The target was an ArsR-family DNA-binding transcriptional regulator from Cryobacterium, possibly a single domain of it.

Target sequence: MHADAHGAVTYDIVYLLPAVDVVAELANPVRMKIILALRETEMSANHLADIVDGSPRIVARQLARPSAAGIVAERNHGLRVFYCLANEHVADLAINGVLQAQHAVPTEPDTRPSP

Starting nanobody, numbered sequentially along the chain: EVQLQASGGGLVQAGGSLRLSCAASGRIVGLFAMAWFRQAPGKEREFVTAISWLIGYTSYTDSVKGRFTISRDNAKNTVYLEMNSLKPEDTAVYYCATSDRPITTRSVSPGDYTYWGQGTQVTVSS

Co-folded model of the target and the binder:
Amino acid sequence: MHADAHGAVTYDIVYLLPAVDVVAELANPVRMKIILALRETEMSANHLADIVDGSPRIVARQLARPSAAGIVAERNHGLRVFYCLANEHVADLAINGVLQAQHAVPTEPDTRPSP
Amino acid sequence: EVQLQASGGGLVQAGGSLRLSCAASGRIVGLFAMAWFRQAPGKEREFVTAISWLIGYTSYTDSVKGRFTISRDNAKNTVYLEMNSLKPEDTAVYYCATSDRPITTRSVSPGDYTYWGQGTQVTVSS
Repeated sequence: MHADAHGAVTYDIVYLLPAVDVVAELANPVRMKIILALRETEMSANHLADIVDGSPRIVARQLARPSAAGIVAERNHGLRVFYCLANEHVADLAINGVLQAQHAVPTEPDTRPSP
Repeated sequence: EVQLQASGGGLVQAGGSLRLSCAASGRIVGLFAMAWFRQAPGKEREFVTAISWLIGYTSYTDSVKGRFTISRDNAKNTVYLEMNSLKPEDTAVYYCATSDRPITTRSVSPGDYTYWGQGTQVTVSS
């Protein structure tokens, strides 16, 4: 066991590989929208379905892996299920993804005829 | 730097309607939400409503709920404020605002916003 002498190996296995999985969970427009919506407030499956123009079943399917990964949390109020962010980290990643994409967008709409 | 152009203000009788527009241009970075604020003479700017660009979530101050509707057209980088059942107390200069920080529609302080339009006057007569 080389944990102390090889902290870099432990760091890679413990954090880098799981971090790739977290980033992969954001590689979907519906999940990105849900994560950004949950920055506003916790929301029911029905509310999220309206936001993503889908169904509560689609929301539940899209959030199954993020929930299992501890990225979102589920709370029950009676018969209703509400989702919230487990912490701010995944939202910060989503925000930075949008910021990066916005840097690629032209500053003015292109009104010239396209070739 | 983002430039905001607010328009659509005017004079209307109580019970009337107006539609305001706020068009964003320039370097569009950090646009997560757009808000309308208003300032009556002798008062501080106050939050009216906001909309999220990407998800369309909206929030409203209590005094305008049910009367005002905010909407967006992402293709035009434009936000609209439909004001119905207008009251004399809605008289104010209306400002649209956004930020280069990742604000939400719950960001109700003017200090959360870094880009401001020039404002458009709304006057509601009795």

All structures and binding outcomes below were predictions drawn from modelled interfaces, not measurements.

The first variant was p.Ile28Val/p.Val29Arg/p.Ser52Asn. In the binder's CDR1, Val29 rested on target His103 and Ile28 grazed target Gln102, while Ser52 in CDR2 brushed target Glu40. The mutant was expected to bind far less avidly than the parent sequence. It could not be placed reliably on the target, and no single mutation could be blamed.

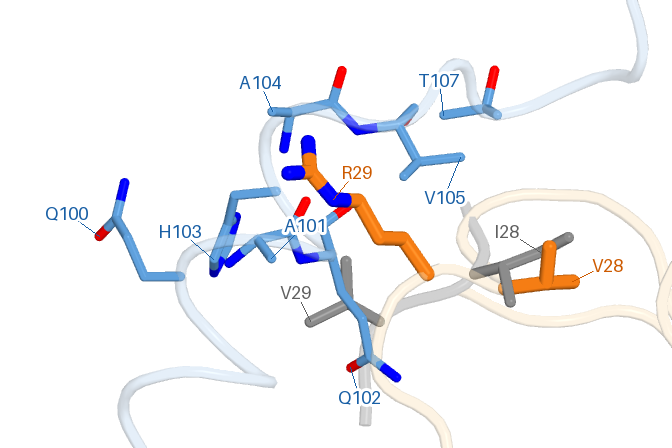
p.Val29Arg and p.Ile28Val laid onto the parent pose near target Gln102 and His103, with old side chains gray, new ones orange and target residues blue. Dashes in these pictures mark polar contacts in a single prediction; only those that persist from model to model count as bonds in the text.

Next came p.Ile28Phe/p.Leu31Asn/p.Ile103Tyr. Binder Ile28 and Leu31 lightly touched target Gln102, as Ile103 in CDR3 did target Arg39. The predicted binding verdict was strongly unfavorable. No credible complex emerged, which the loss of such faint contacts did not explain.

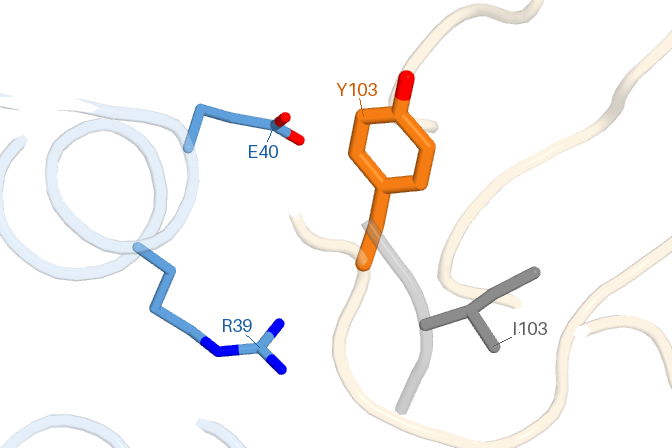
p.Ile103Tyr laid onto the parent pose beside target Arg39 and Glu40.

In p.Ile55Arg/p.Thr105Tyr, the original CDR2 Ile55 lay against target Lys33, Leu36, Ala37 and Ile51, and CDR3 Thr105 hydrogen-bonded to target Glu40 through backbone and side chain. With these mutations, the modelled association deteriorated sharply, leaving no dependable pose. Arginine probably suited the largely nonpolar patch beside a lysine poorly, and tyrosine may have been too long to replace the threonine.

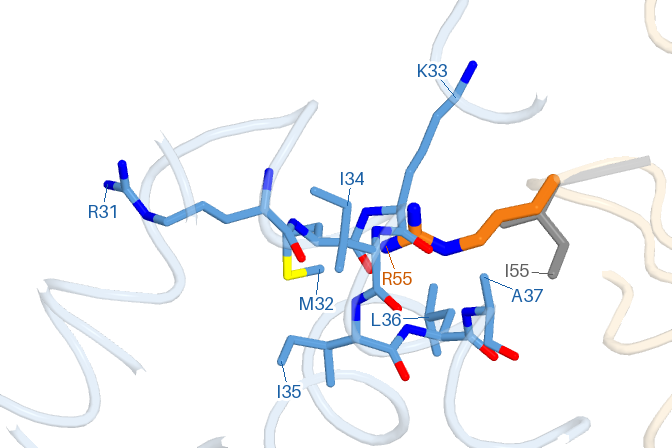
p.Ile55Arg laid onto the parent pose near target Lys33, Leu36 and Ala37.

The variant p.Gly26Asp/p.Tyr57Ala/p.Arg106Met touched all three binder loops. Gly26 skimmed target Glu108, Tyr57 covered target Glu40 and Met43, and Arg106 hydrogen-bonded to that glutamate's backbone. Under these mutations, predicted binding was much worse, and the placement became uncertain. Losing the ring, losing the hydrogen bond or bringing two acids together could each have contributed.

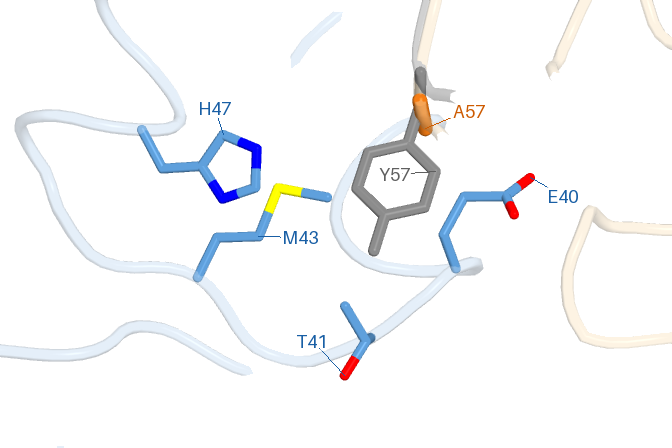
p.Tyr57Ala with target Glu40, Thr41, Met43 and His47.

In p.Leu54Phe/p.Tyr57Phe/p.Thr105Val, binder Leu54 had leaned on target Val98, while Tyr57 and Thr105 both met target Glu40. The computed consequence for complex formation was a large loss, with no trustworthy pose. Two hydroxyls had gone from near the glutamate, suggesting a need for polar partners there, though the bulkier residue at 54 may also have interfered.

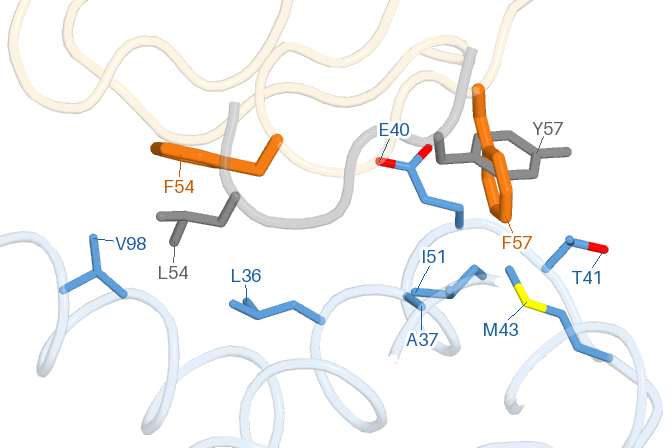
p.Tyr57Phe and p.Leu54Phe with target Glu40, Met43 and Val98.

The single mutation p.Tyr57Arg replaced the binder ring lying over target Glu40 and Met43. Predicted binding worsened greatly, and the binder found no settled position. The nearby glutamate was not enough to make a positive charge useful, so the site probably depended on tyrosine's flat surface, and perhaps its hydroxyl.

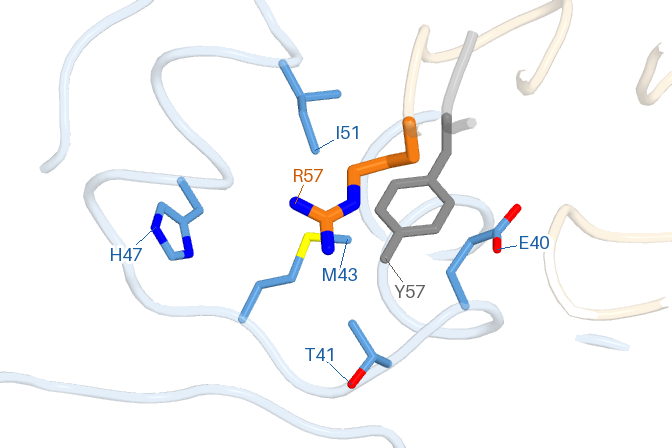
p.Tyr57Arg with target Glu40, Met43, His47 and Ile51.

Then came p.Gly30Leu/p.Leu31Pro/p.Thr104Lys. Binder Gly30 made a backbone hydrogen bond to target Gln102, Leu31 grazed the same residue, and Thr104 sat against target Arg39 and Glu40. The mutant was expected to bind more avidly, and became the parent sequence. Leu30 kept the hydrogen bond and added packing on Gln102, while Pro31 settled on the target's helical Ile95 and Val98. Lys104 formed a salt bridge with target Glu88 and a hydrogen bond to the Arg39 backbone. Together these presumably outweighed the packing lost at target His103 and Ile51 and between binder Phe32 and target Val98.

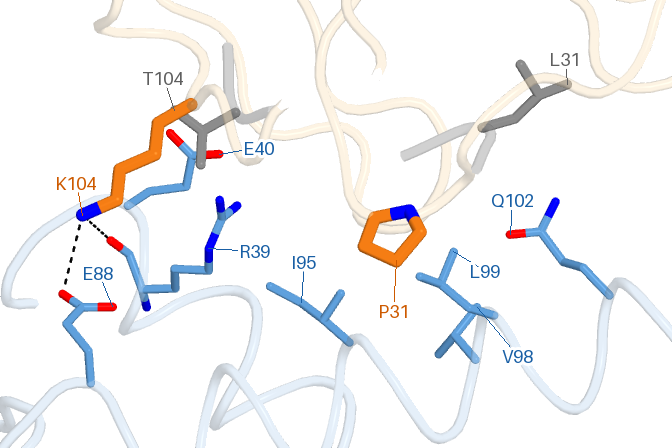
p.Thr104Lys and p.Leu31Pro with target Arg39, Glu88, Ile95 and Val98.

The following variant was p.Val29Leu/p.Tyr57Ala/p.Thr105His. Binder Val29 now only brushed target Leu99 and Gln102, Tyr57 spanned target Glu40, Thr41, Met43 and His47, and Thr105 still bonded to Glu40. The computed verdict was heavily unfavorable, with no convincing arrangement of the chains. Stripping away the tyrosine was a likely cause, although histidine may also have disrupted the bonding to Glu40.

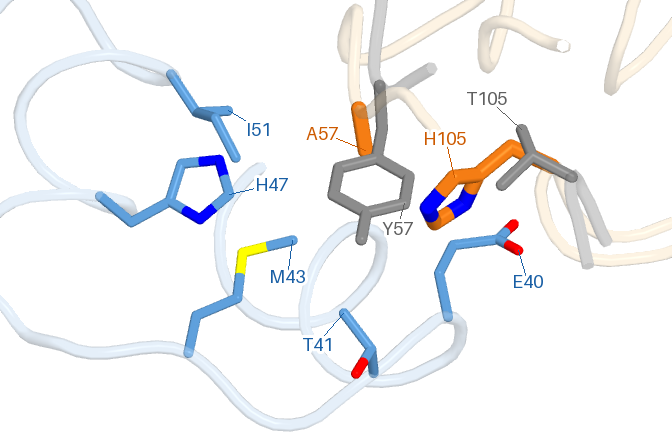
p.Tyr57Ala and p.Thr105His with target Glu40, Thr41, Met43 and His47.

On its own, p.Val29Arg replaced the binder valine at the edge of target Leu99 and Gln102. With it, the modelled association improved, and the mutation was carried forward. Arg29 packed on Leu99, as did binder Pro31. No salt bridge appeared, so reach probably mattered more than charge. The first variant's poor showing with this same arginine might have reflected its companion mutations or the earlier loop sequence.

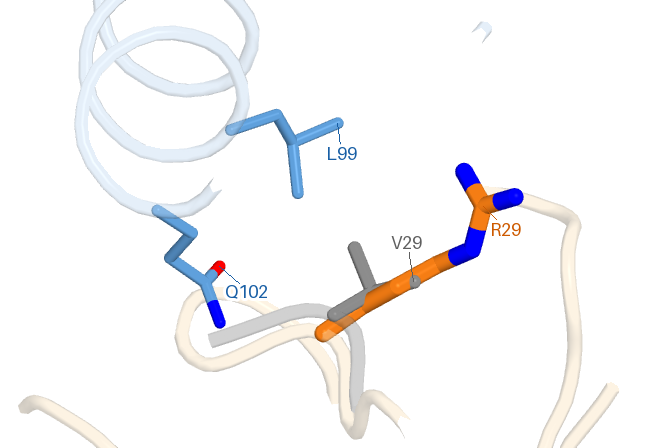
p.Val29Arg with target Leu99 and Gln102.

In p.Gly26Ala, the original CDR1 glycine had no persistent contact with the target. Under this mutation, predicted binding was worse. Alanine made no lasting contact either. Binder Pro102 gained packing on target Ile95, but Arg29 left target Leu99, and backbone hydrogen bonds from binder Ile28 to target Gln102 and binder Ile103 to target Arg39 disappeared. Glycine probably allowed a loop shape that positioned its neighbors.

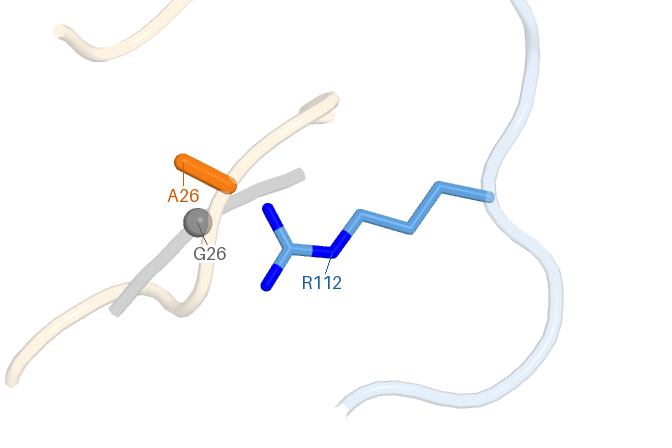
p.Gly26Ala with target Arg112.

The variant p.Arg29Ile/p.Pro31Leu/p.Lys104Thr altered binder Arg29 on target Leu99, Pro31 on target Ile95, Val98 and Leu99, and Lys104 at target Arg39 and Glu88. The predicted consequence for complex formation was a steep loss. Ile29 merely grazed target Gln102, Leu31 kept Ile95 and Val98 but not Leu99, and Thr104 offered no salt bridge. Binder Leu30 and Leu54 also lost their contacts, so the damage seemed to spread beyond the mutated sites.

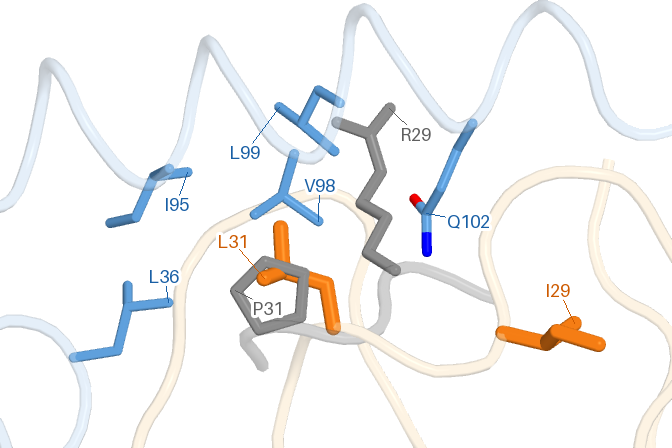
p.Pro31Leu and p.Arg29Ile with target Ile95, Val98, Leu99 and Gln102.

In p.Arg27Gln/p.Ser52Asn, binder Arg27 had hydrogen-bonded to the backbone of target Gln102, and Ser52 had only skimmed target Glu40. Predicted binding improved, and this became the parent sequence. Gln27 gave up that bond and just brushed target Thr107, and binder Ile103 lost its bond to target Arg39, but Asn52 hydrogen-bonded to Glu40. The longer amide was a plausible source of the gain, though it was never tested alone and had also been in the poorly scoring first variant.

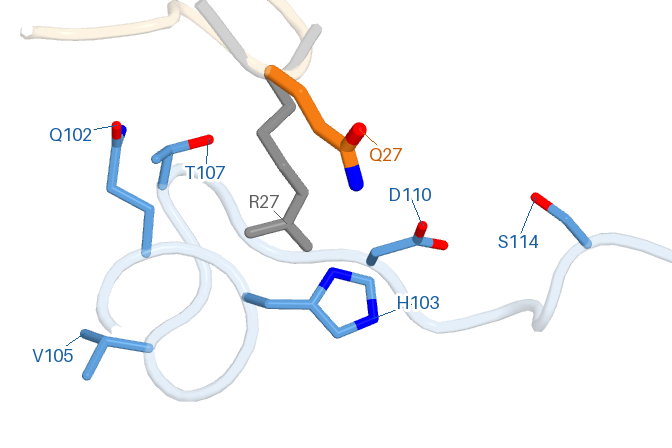
p.Arg27Gln with target Gln102, His103 and Thr107.

Next, p.Leu30Gln changed the binder leucine that packed on target Gln102 and bonded to it through the backbone. The mutant was expected to bind much less avidly. The pose shifted and Gln30 scarcely reached Gln102. Binder Ile28, Arg29 and Pro31 lost contacts with the same target helix, despite new packing there by binder Phe32 and Pro102. Leucine's branched, nonpolar side chain had probably helped seat CDR1.

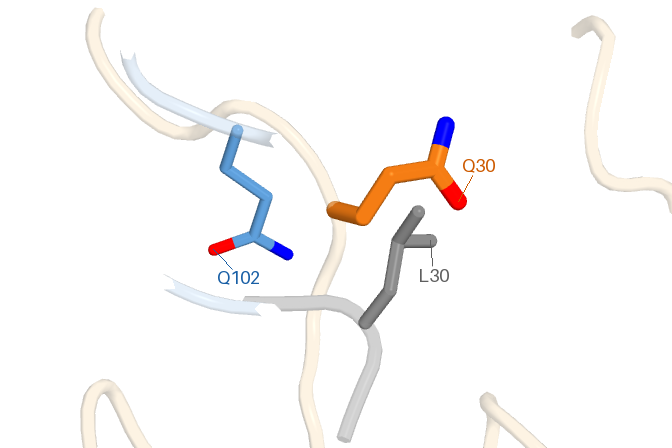
p.Leu30Gln near target Gln102, with the parent laid onto the new pose.

The variant p.Ile55Glu/p.Lys104Asp introduced two acids. Binder Ile55 had rested on target Lys33, Leu36 and Ala37, and Lys104 had paired with target Glu88 while lying close to the like-charged Arg39. The predicted verdict was decidedly unfavorable, and no reliable complex formed. Any attraction to Lys33 or Arg39 probably failed to repay the lost nonpolar packing and salt bridge.

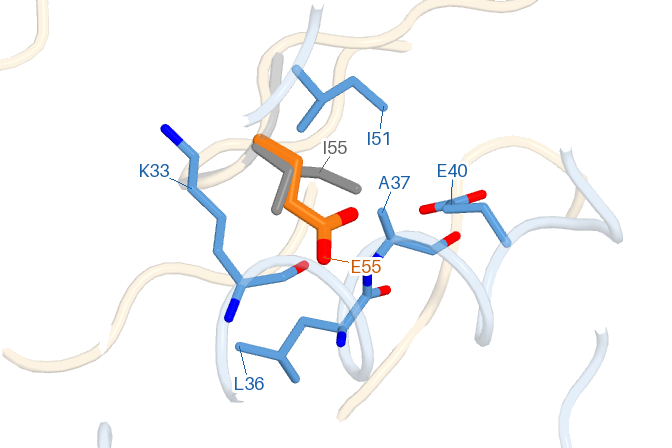
p.Ile55Glu laid onto the parent pose near target Lys33, Leu36 and Ala37.

In p.Gly26Lys/p.Gln27Met/p.Leu30Tyr, binder Gly26 by now had a backbone hydrogen bond to target Glu108, Gln27 brushed target Thr107, and Leu30 held target Gln102. With these mutations, the modelled association deteriorated. Lys26 packed on Glu108 without a salt bridge, Met27 remained peripheral, and Tyr30 moved to target Leu99. Binder Ile28, Arg29 and Pro31 again lost contacts, suggesting that the larger residues had unseated the loop.

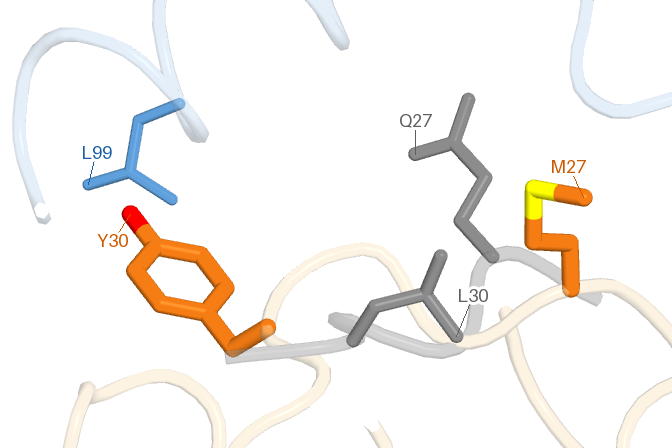
p.Gln27Met and p.Leu30Tyr near target Leu99, with the parent laid onto the new pose.

The variant p.Phe32Leu/p.Ile103Leu replaced binder Phe32, which lay on target Ile95, and Ile103, which grazed target Arg39. Under these mutations, computed binding was worse. Leu103 behaved much like isoleucine, but Leu32 made no steady contact, and binder residues 29 to 31 lost packing on target Leu99 and Gln102. The aromatic ring may have both reached the helix and supported CDR1.

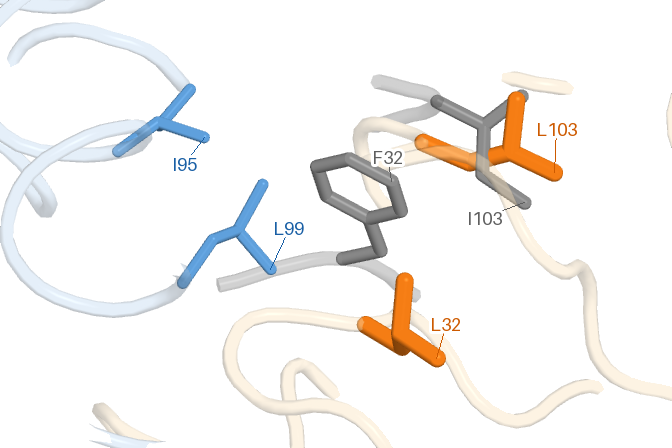
p.Phe32Leu and p.Ile103Leu with target Ile95 and Leu99.

In p.Ile28Asn/p.Asn52Arg/p.Lys104Arg, binder Ile28 had bonded through its backbone to target Gln102, Asn52 to target Glu40, and Lys104 to target Arg39 and Glu88. The modelled consequence for complex formation was a severe loss, leaving the pose unresolved. The arginines may have been too bulky despite the nearby acids, or the loop may have needed Ile28.

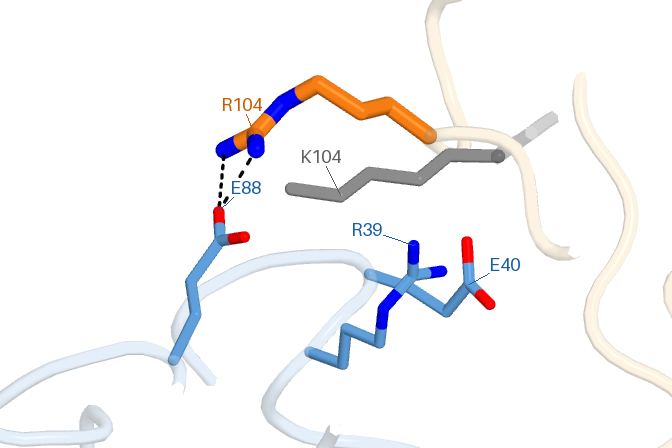
p.Lys104Arg with target Arg39, Glu40 and Glu88.

The mutation p.Gln27Lys replaced the binder glutamine that brushed target Thr107. Predicted binding held about level, and the parent sequence was kept. Lys27 hydrogen-bonded to the backbone of target Gln102 and packed on Gln102 and Thr107. These contacts brought no clear benefit, perhaps because fixing a flexible side chain cost as much as it gained.

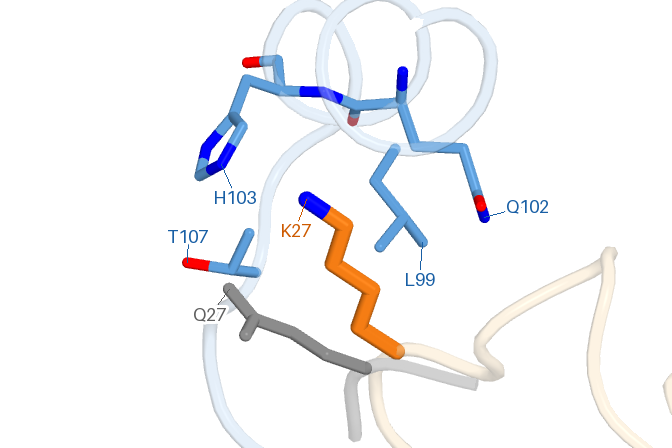
p.Gln27Lys with target Leu99, Gln102, His103 and Thr107.

The best design overall was p.Arg27Gln/p.Val29Arg/p.Gly30Leu/p.Leu31Pro/p.Ser52Asn/p.Thr104Lys. Its interface was modelled with confidence, and it was predicted to bind far better than the starting nanobody.

Final sequence: EVQLQASGGGLVQAGGSLRLSCAASGQIRLPFAMAWFRQAPGKEREFVTAINWLIGYTSYTDSVKGRFTISRDNAKNTVYLEMNSLKPEDTAVYYCATSDRPIKTRSVSPGDYTYWGQGTQVTVSS

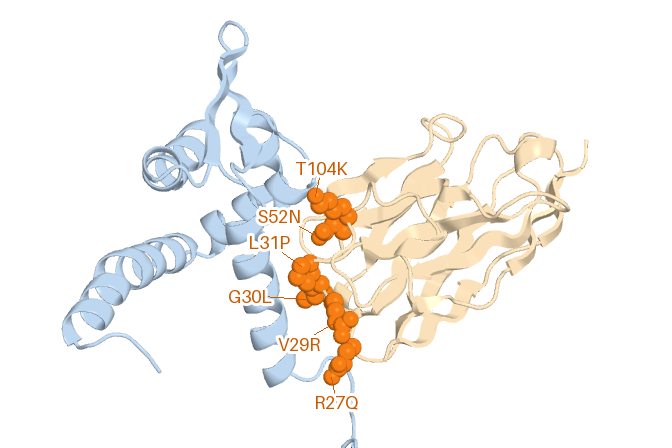
The final complex, with the target pale blue, the binder pale orange and side chains that differ from the start as orange spheres.

The predictions favored a binder that gripped two regions of this target. Along the helix bearing target Ile95, Val98, Leu99 and Gln102, they favored close packing from the binder's long Arg29, branched Leu30, compact Pro31 and aromatic Phe32, joined by Leu54. Backbone hydrogen bonds from binder residues 28 and 30 held Gln102, and a flexible Gly26 appeared to help shape the loop.

Around target Arg39 and Glu40, they favored short polar partners for the glutamate at binder positions 52 and 105, tyrosine at 57, and a lysine at 104 reaching target Glu88. Nonpolar binder Ile55 covered target Leu36 and Ala37, while position 27 accepted glutamine or lysine about equally.

The clearest mutations to avoid, each tested alone, were arginine at binder position 57, glutamine at 30 and alanine at 26. Charges at 55 and replacements of Ile28 or Thr105 were also disfavored, though only in combination with other mutations. A nearby opposite charge was not in itself enough to improve predicted binding.